# Side-chain changes in a nanobody designed against a bacterial antitoxin domain protein

A surface that mixes charged side chains with exposed nonpolar ones poses two chemical problems at once. A binder has to cover the nonpolar groups closely, and it has to supply partners for any charges it takes away from water. The target here, a bacterial antitoxin Xre/MbcA/ParS-like toxin-binding domain-containing protein, presents such a surface to a 114-residue nanobody (VHH). All structures and binding changes described here are computed predictions, not experimental observations.

Target sequence: MSALLTEAQRVHDARHLSDRLIAEATGAAPSTARDWLAGRSVPTGSRADRLIELVEITDRLARVMDPEYIPIWLSRPLEVLDDDKPIERLAQGDYRSVAQLIGEIEYGVT

Starting nanobody: QVQLVESGGGLVQAGGSLRLSCAASGSIDDVDYMGWYRQAPGKQRELVAAILDSGAIFYADSVKGRFTLSRDNAKNTVYLQMNSLKPEDTAVYYCNVIDDGDYWGQGTQVTVSS

Modelled complex:
Amino acid sequence: MSALLTEAQRVHDARHLSDRLIAEATGAAPSTARDWLAGRSVPTGSRADRLIELVEITDRLARVMDPEYIPIWLSRPLEVLDDDKPIERLAQGDYRSVAQLIGEIEYGVT
Amino acid sequence: QVQLVESGGGLVQAGGSLRLSCAASGSIDDVDYMGWYRQAPGKQRELVAAILDSGAIFYADSVKGRFTLSRDNAKNTVYLQMNSLKPEDTAVYYCNVIDDGDYWGQGTQVTVSS
Repeated sequence: MSALLTEAQRVHDARHLSDRLIAEATGAAPSTARDWLAGRSVPTGSRADRLIELVEITDRLARVMDPEYIPIWLSRPLEVLDDDKPIERLAQGDYRSVAQLIGEIEYGVT
Repeated sequence: QVQLVESGGGLVQAGGSLRLSCAASGSIDDVDYMGWYRQAPGKQRELVAAILDSGAIFYADSVKGRFTLSRDNAKNTVYLQMNSLKPEDTAVYYCNVIDDGDYWGQGTQVTVSS
């Protein structure tokens, strides 16, 4: 099994992200994300890069919140992101703004 | 489009129970989560409980052990069983469903008297 596919399965299974959220973060269709989770295909190019970023973000979130809350947090519009959802920023390739926000949570800034 | 119909609110004495229902109608594809928020007067709307696509359930700390969320997939309905109700649980309770859209019910009032 590809290491990246193992990480996608972990995001789905341990971080509770639906195939729709994984698809959104990576710019794929939900059916494509389901193929990855089933091991039927492997993400490449920008989709692979986005998945790696999603793995890193969800690993960091798991240190500061209940894993069950992670997909909820990713799906809520946040004022600090100009009412964008964190998942939408990841879909746009704006990993930095989401990572910066998580850093603020890690250091006790809400 | 998803339309949400909430029911089950009302007035109850402290220590009592209520069961809220939220039936989703319309087309639902790839739901990320379904659940309940509440908003008391002068307070921010807060997440109470949600069931994720994985089947895992999040509960706010203030309701753990007293509230139980369940889902009937055949009826596309979630239920919030609220036991050991406290006056602090008084709020408008809103059903919320997230798929590729973000859908809210109109709210149902829960009032817990001492």

Residues are numbered sequentially along each chain, without an antibody numbering scheme. In the starting model, the binder's CDR1 aspartates D30 and D32 pair with target R34 and R20, respectively. Binder Y33, L47, L52 and F58 gather around target I72, while binder S54 hydrogen-bonds to target H16. Each candidate carries one change to the working design, the best sequence up to that point, and is compared with it.

## 1. F58N

F58N, in CDR2, is predicted to weaken binding greatly. The original phenylalanine lies against target Y69 and I72, whereas the candidate yields no reliable bound structure. Asparagine is smaller and polar, so it probably cannot replace the broad nonpolar face of the ring. F58 stays.

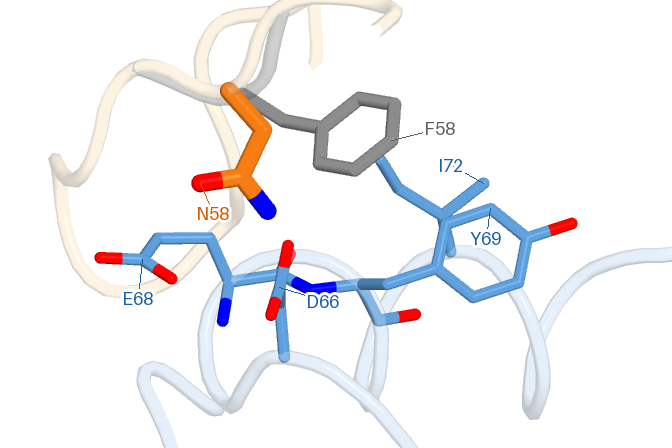
F58N laid onto the earlier design's pose near target D66, E68, Y69 and I72, with the old side chain in gray, the new one in orange and target residues in blue. Throughout, dashed lines are the polar contacts of just the one model drawn; the text counts only contacts that most of the models share.

## 2. D53L

Predicted affinity decreases with D53L, also in CDR2. The aspartate rests against target S18, but the leucine candidate cannot be placed with confidence. A plausible reading is that this polar spot suits a side chain that accepts hydrogen bonds, which leucine cannot do. The change is dropped.

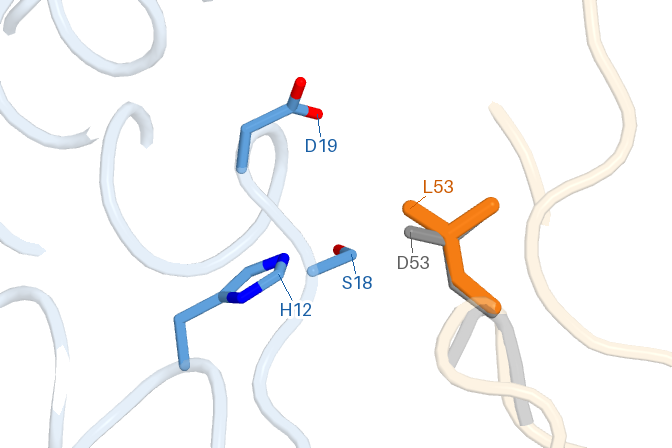
D53L laid onto the earlier design's pose, with target H12, S18 and D19.

## 3. D32H

D32H, in CDR1, is expected to reduce affinity. The aspartate forms a salt bridge with target R20, hydrogen-bonds to S18 and touches L21. Histidine is bulkier and lacks the negative charge, so it would give up the ion pair. This remains an inference because the candidate's pose is uncertain. D32 is retained.

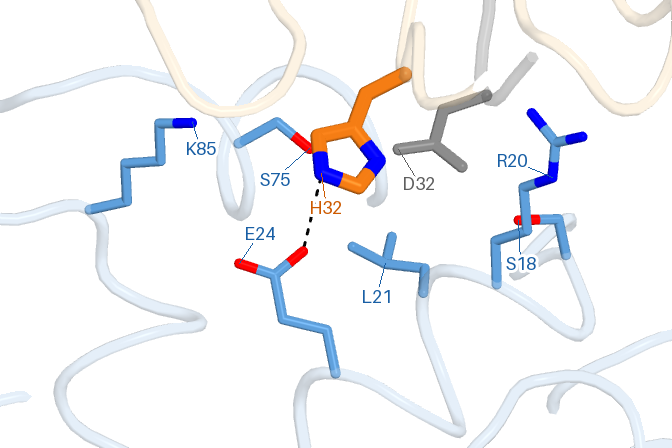
D32H with target S18, R20, L21, E24, S75 and K85.

## 4. F58L

The predicted effect of F58L is negative. Leucine preserves nonpolar character but lacks the flat ring that meets target Y69 and I72, and no dependable pose emerges. Hydrophobicity alone therefore seems insufficient here, and the working design is unchanged.

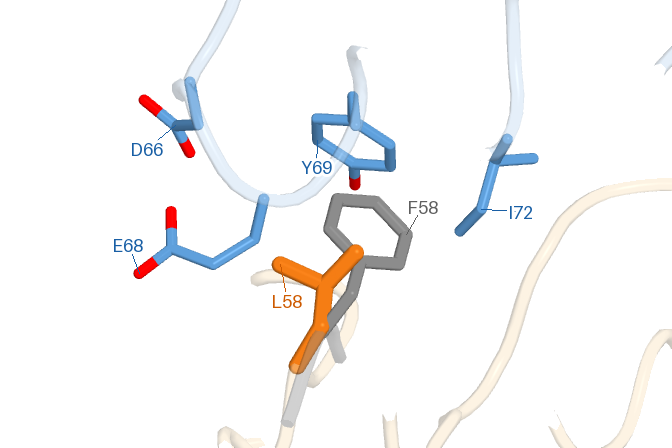
F58L with target D66, E68, Y69 and I72.

## 5. D100S

D100S, in CDR3, is predicted to strengthen binding. Aspartate and serine both only graze target R20, so the contacts do not explain the gain. Removing a charge with no close partner from an acidic loop may lower the cost of shedding water. This candidate becomes the working design.

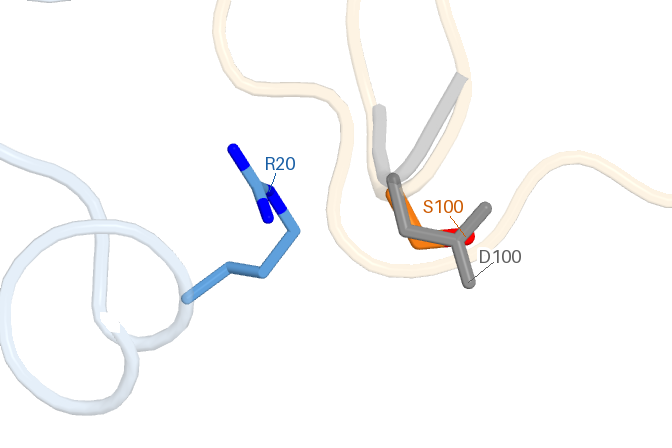
D100S with target R20.

## 6. D30E

With D30E, in CDR1, predicted affinity is essentially unchanged. Glutamate keeps the salt bridge that aspartate makes with target R34, while its longer side chain comes near the like charge of target D19. The extra reach brings no evident advantage, and D30 stays.

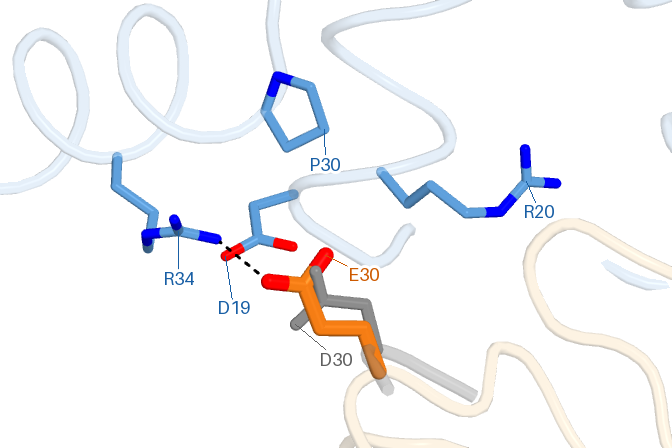
D30E with target D19, R20, P30 and R34.

## 7. L52A

L52A, in CDR2, is expected to enhance affinity. Leucine contacts target H16, E68, P71 and I72, whereas alanine touches only P71.

CDR1 contacts also rearrange. Binder V31 gains a backbone hydrogen bond to target R20. Binder D32 loses its hydrogen bond to target S18 and its packing against R20 and L21, and now lies against S75, near the like charge of E24. The leucine may have been propping the surfaces apart, so that a smaller residue lets the binder seat better overall. The change is carried forward.

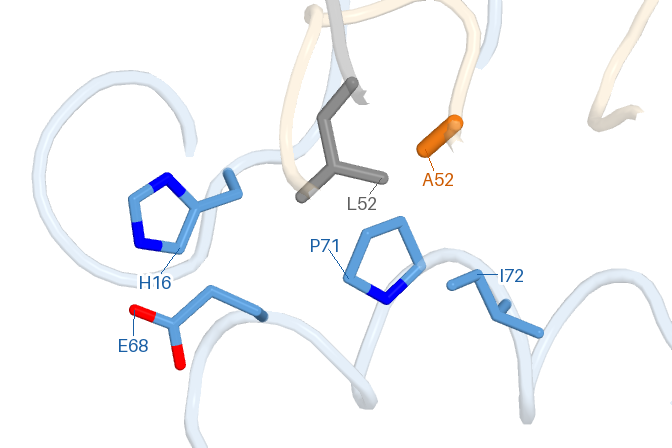
L52A with target H16, E68, P71 and I72.

## 8. F58H

Predicted affinity decreases sharply with F58H. Phenylalanine now contacts target Y69, and histidine keeps that contact while adding D66. Elsewhere, binder Y37 meets target R76 and binder S54 loses its packing against S18. These contacts do not account for so large a loss, but a smaller, more polar ring is probably costlier to bury against the tyrosine. F58 is kept.

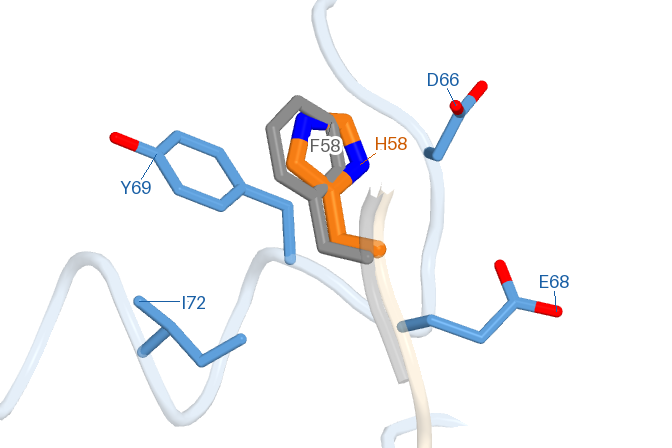
F58H with target D66, E68, Y69 and I72.

## 9. I98V

For I98V, in CDR3, the predicted effect is positive. Both residues sit against target P77, so the contacts reveal no clear cause. Valine keeps the branched nonpolar shape with one carbon fewer and may fit the proline ring with less crowding. It joins S100 and A52 in the working design.

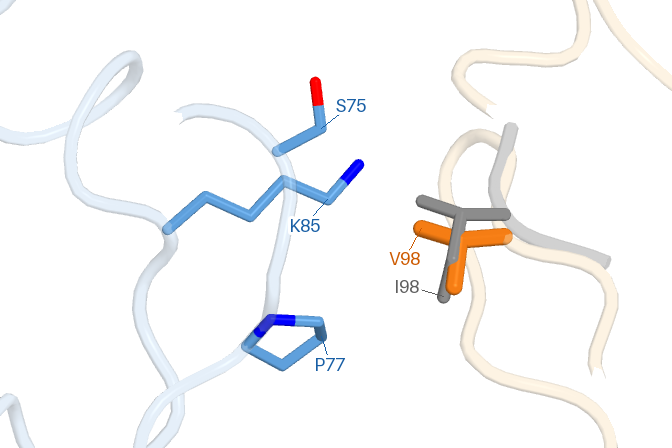
I98V with target S75, P77 and K85.

## 10. Y33H

Y33H, in CDR1, is predicted to weaken binding substantially. Tyrosine spans target I72, S75 and R76, but histidine retains only I72, and the binder shifts position.

Binder V31 loses its backbone hydrogen bond to target R20, and binder D32 moves away from S75 and E24. Framework residues Y37, Q44 and L47 pick up contacts with target P77, E79 and R76, respectively, which apparently do not compensate. The larger ring seems to hold the binder in register, and Y33 is retained.

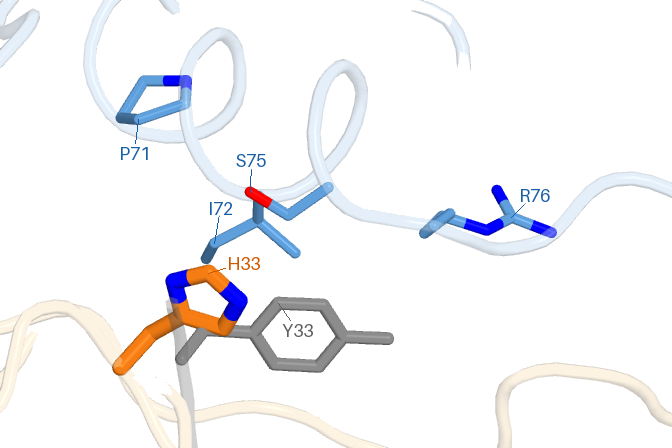
Y33H with target P71, I72, S75 and R76.

## 11. D30L

D30L has no appreciable predicted effect. By this stage D30 lies against target R20 without a salt bridge, and leucine makes the same contact. Binder D32 also ends up farther from target E24. Together with D30E, this suggests that neither charge nor exact shape matters much at position 30. The change is not adopted.

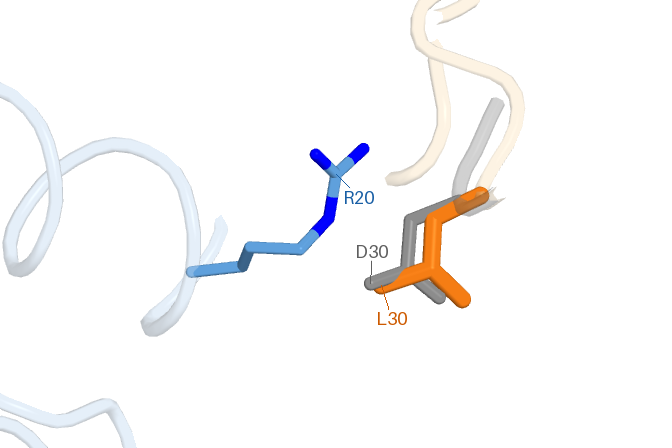
D30L with target R20.

## 12. A50M

A50M, at the start of CDR2, is expected to reduce affinity greatly. Alanine and methionine both touch target I72, but in the candidate binder V98 loses target P77 and binder D32 draws away from E24. The long side chain probably acts as a wedge where there is room for little more than a methyl group. A50 stays.

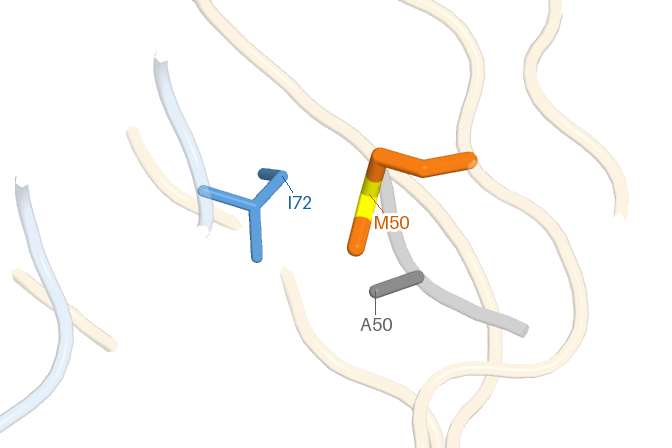
A50M with target I72.

## 13. V98Q

Predicted affinity decreases with V98Q. Glutamine keeps valine's contact with target P77 and extends to K85, while binder D102 loses its own contact with P77. Both isoleucine and glutamine fare worse than valine, which suggests that this position suits a compact nonpolar group. The working design keeps V98.

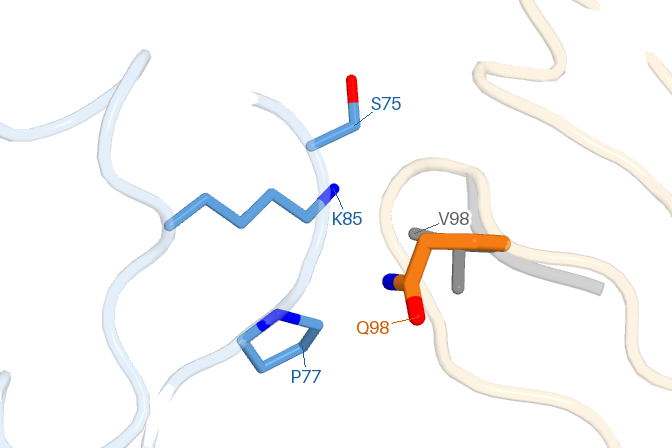
V98Q with target S75, P77 and K85.

## 14. F58L

F58L, now made in the working design containing A52, V98 and S100, has a strongly negative predicted effect. Leucine touches target D66 and Y69 just as phenylalanine does, but binder A50 loses contact with target I72. The ring may both cover Y69 more fully and support the packing nearby. As in candidate 4, leucine is set aside.

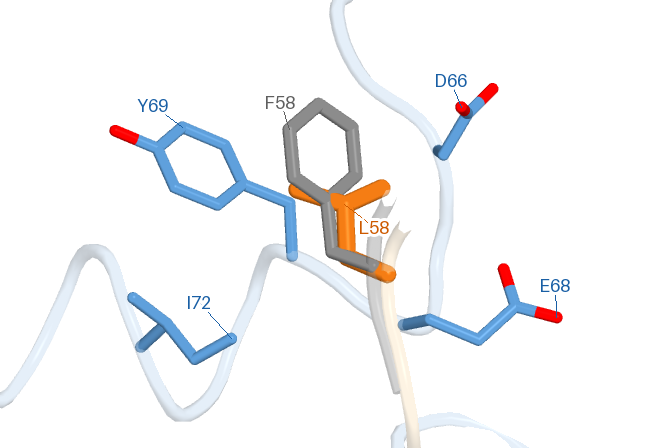
F58L with target D66, E68, Y69 and I72.

## 15. D99E

D99E, in CDR3, leaves predicted affinity about where it was. Either residue forms a backbone hydrogen bond with target K85. A bond through the main chain need not depend on side-chain length, which may explain the tolerance. D99 remains.

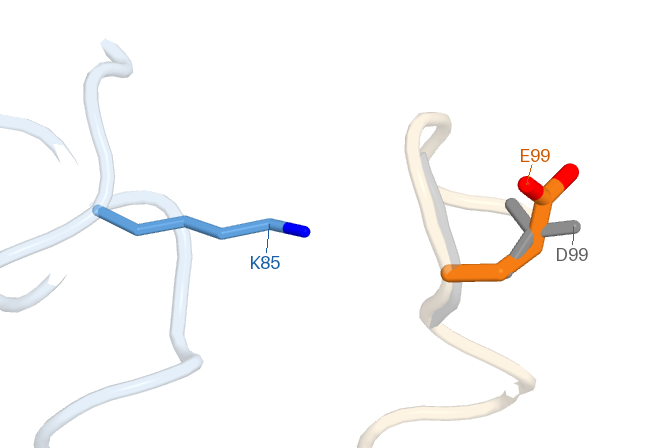
D99E with target K85.

## 16. D32E

D32E is predicted to weaken binding. Both acids form salt bridges with target R20 and K85, touch S75 and lie near E24, but binder V98 loses target P77 in the candidate. Fitting an extra methylene between the same partners may displace CDR3. Taken with D32H, this points to a need for both negative charge and short reach, and D32 is kept.

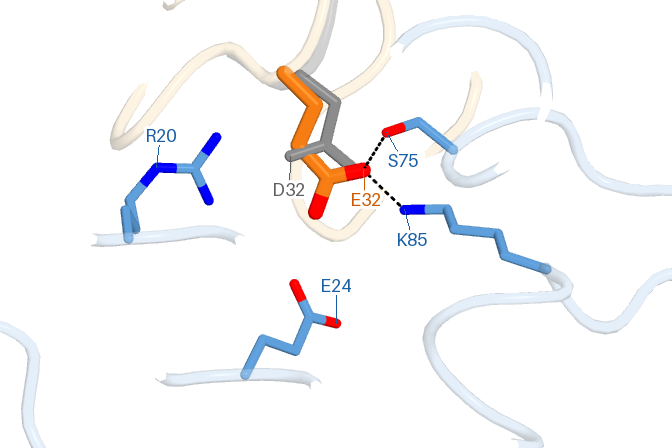
D32E with target R20, E24, S75 and K85.

## 17. F58V

F58V is expected to reduce affinity. Valine keeps phenylalanine's contact with target Y69 but no longer reaches D66, and target I72 trades its contact with binder A50 for one with A52. The penalty is smaller than leucine's in the same background, so size alone does not order the substitutes. None offers a large nonpolar aromatic face, the likely advantage of F58, which stays.

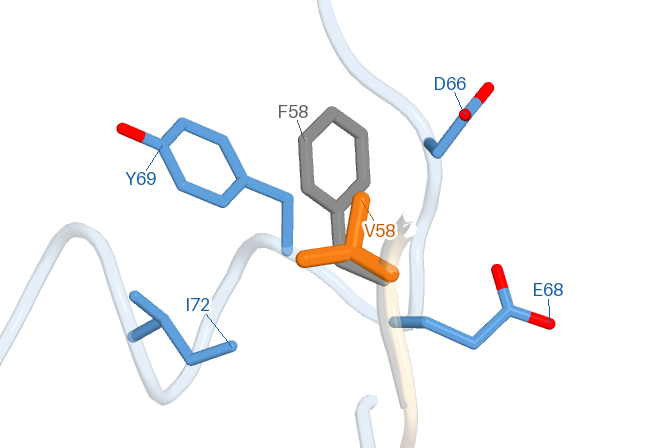
F58V with target D66, E68, Y69 and I72.

## The resulting design

The best design combines D100S, L52A and I98V. Its predicted affinity is far higher than that of the starting nanobody, and its interface is modelled with confidence.

Final nanobody: QVQLVESGGGLVQAGGSLRLSCAASGSIDDVDYMGWYRQAPGKQRELVAAIADSGAIFYADSVKGRFTLSRDNAKNTVYLQMNSLKPEDTAVYYCNVVDSGDYWGQGTQVTVSS

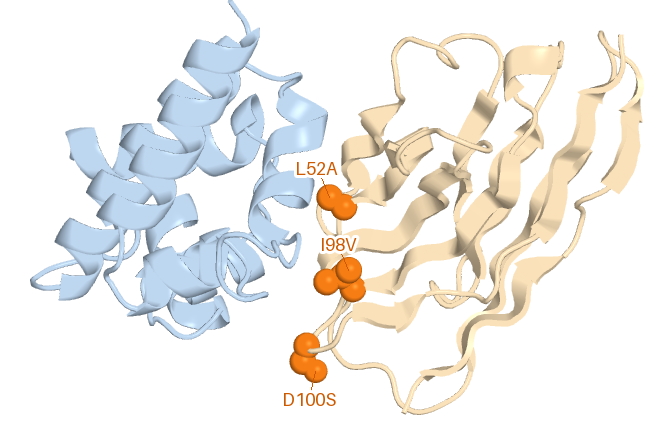
The whole final complex, with the target in pale blue, the binder in pale orange and the side chains that differ from the start as orange spheres.

## What the predictions favor at this site

The predictions favor large aromatic rings and small nonpolar residues around the target helix carrying Y69, P71 and I72. Binder F58 covers target Y69 and D66, and binder Y33 spans I72, S75 and R76. Binder A50 and A52 fit closely against I72 and P71, while binder V98 supplies a compact contact with P77.

Beside this patch, the models favor short acids. Binder D32 pairs with target R20 and K85, and binder D53 now pairs with R20 and hydrogen-bonds to S18. Backbone hydrogen bonds link binder V31 to target R20 and binder D99 to K85. Binder S54, Y37 and K64 add polar links to target H16, R76 and D66, respectively, although no candidate tests them. Positions 30 and 99 tolerate the changes tried, and at the marginal position 100 serine is preferred to aspartate.

The predictions argue against replacing either aromatic ring, even with histidine, and against bulk at binder positions 50 and 52. They also disfavor a longer or polar residue at 98, removal of the acid at 32 or 53, and lengthening it at 32. Extra contacts are a poor guide here, since a smaller side chain that touches less of the target can give the better predicted fit.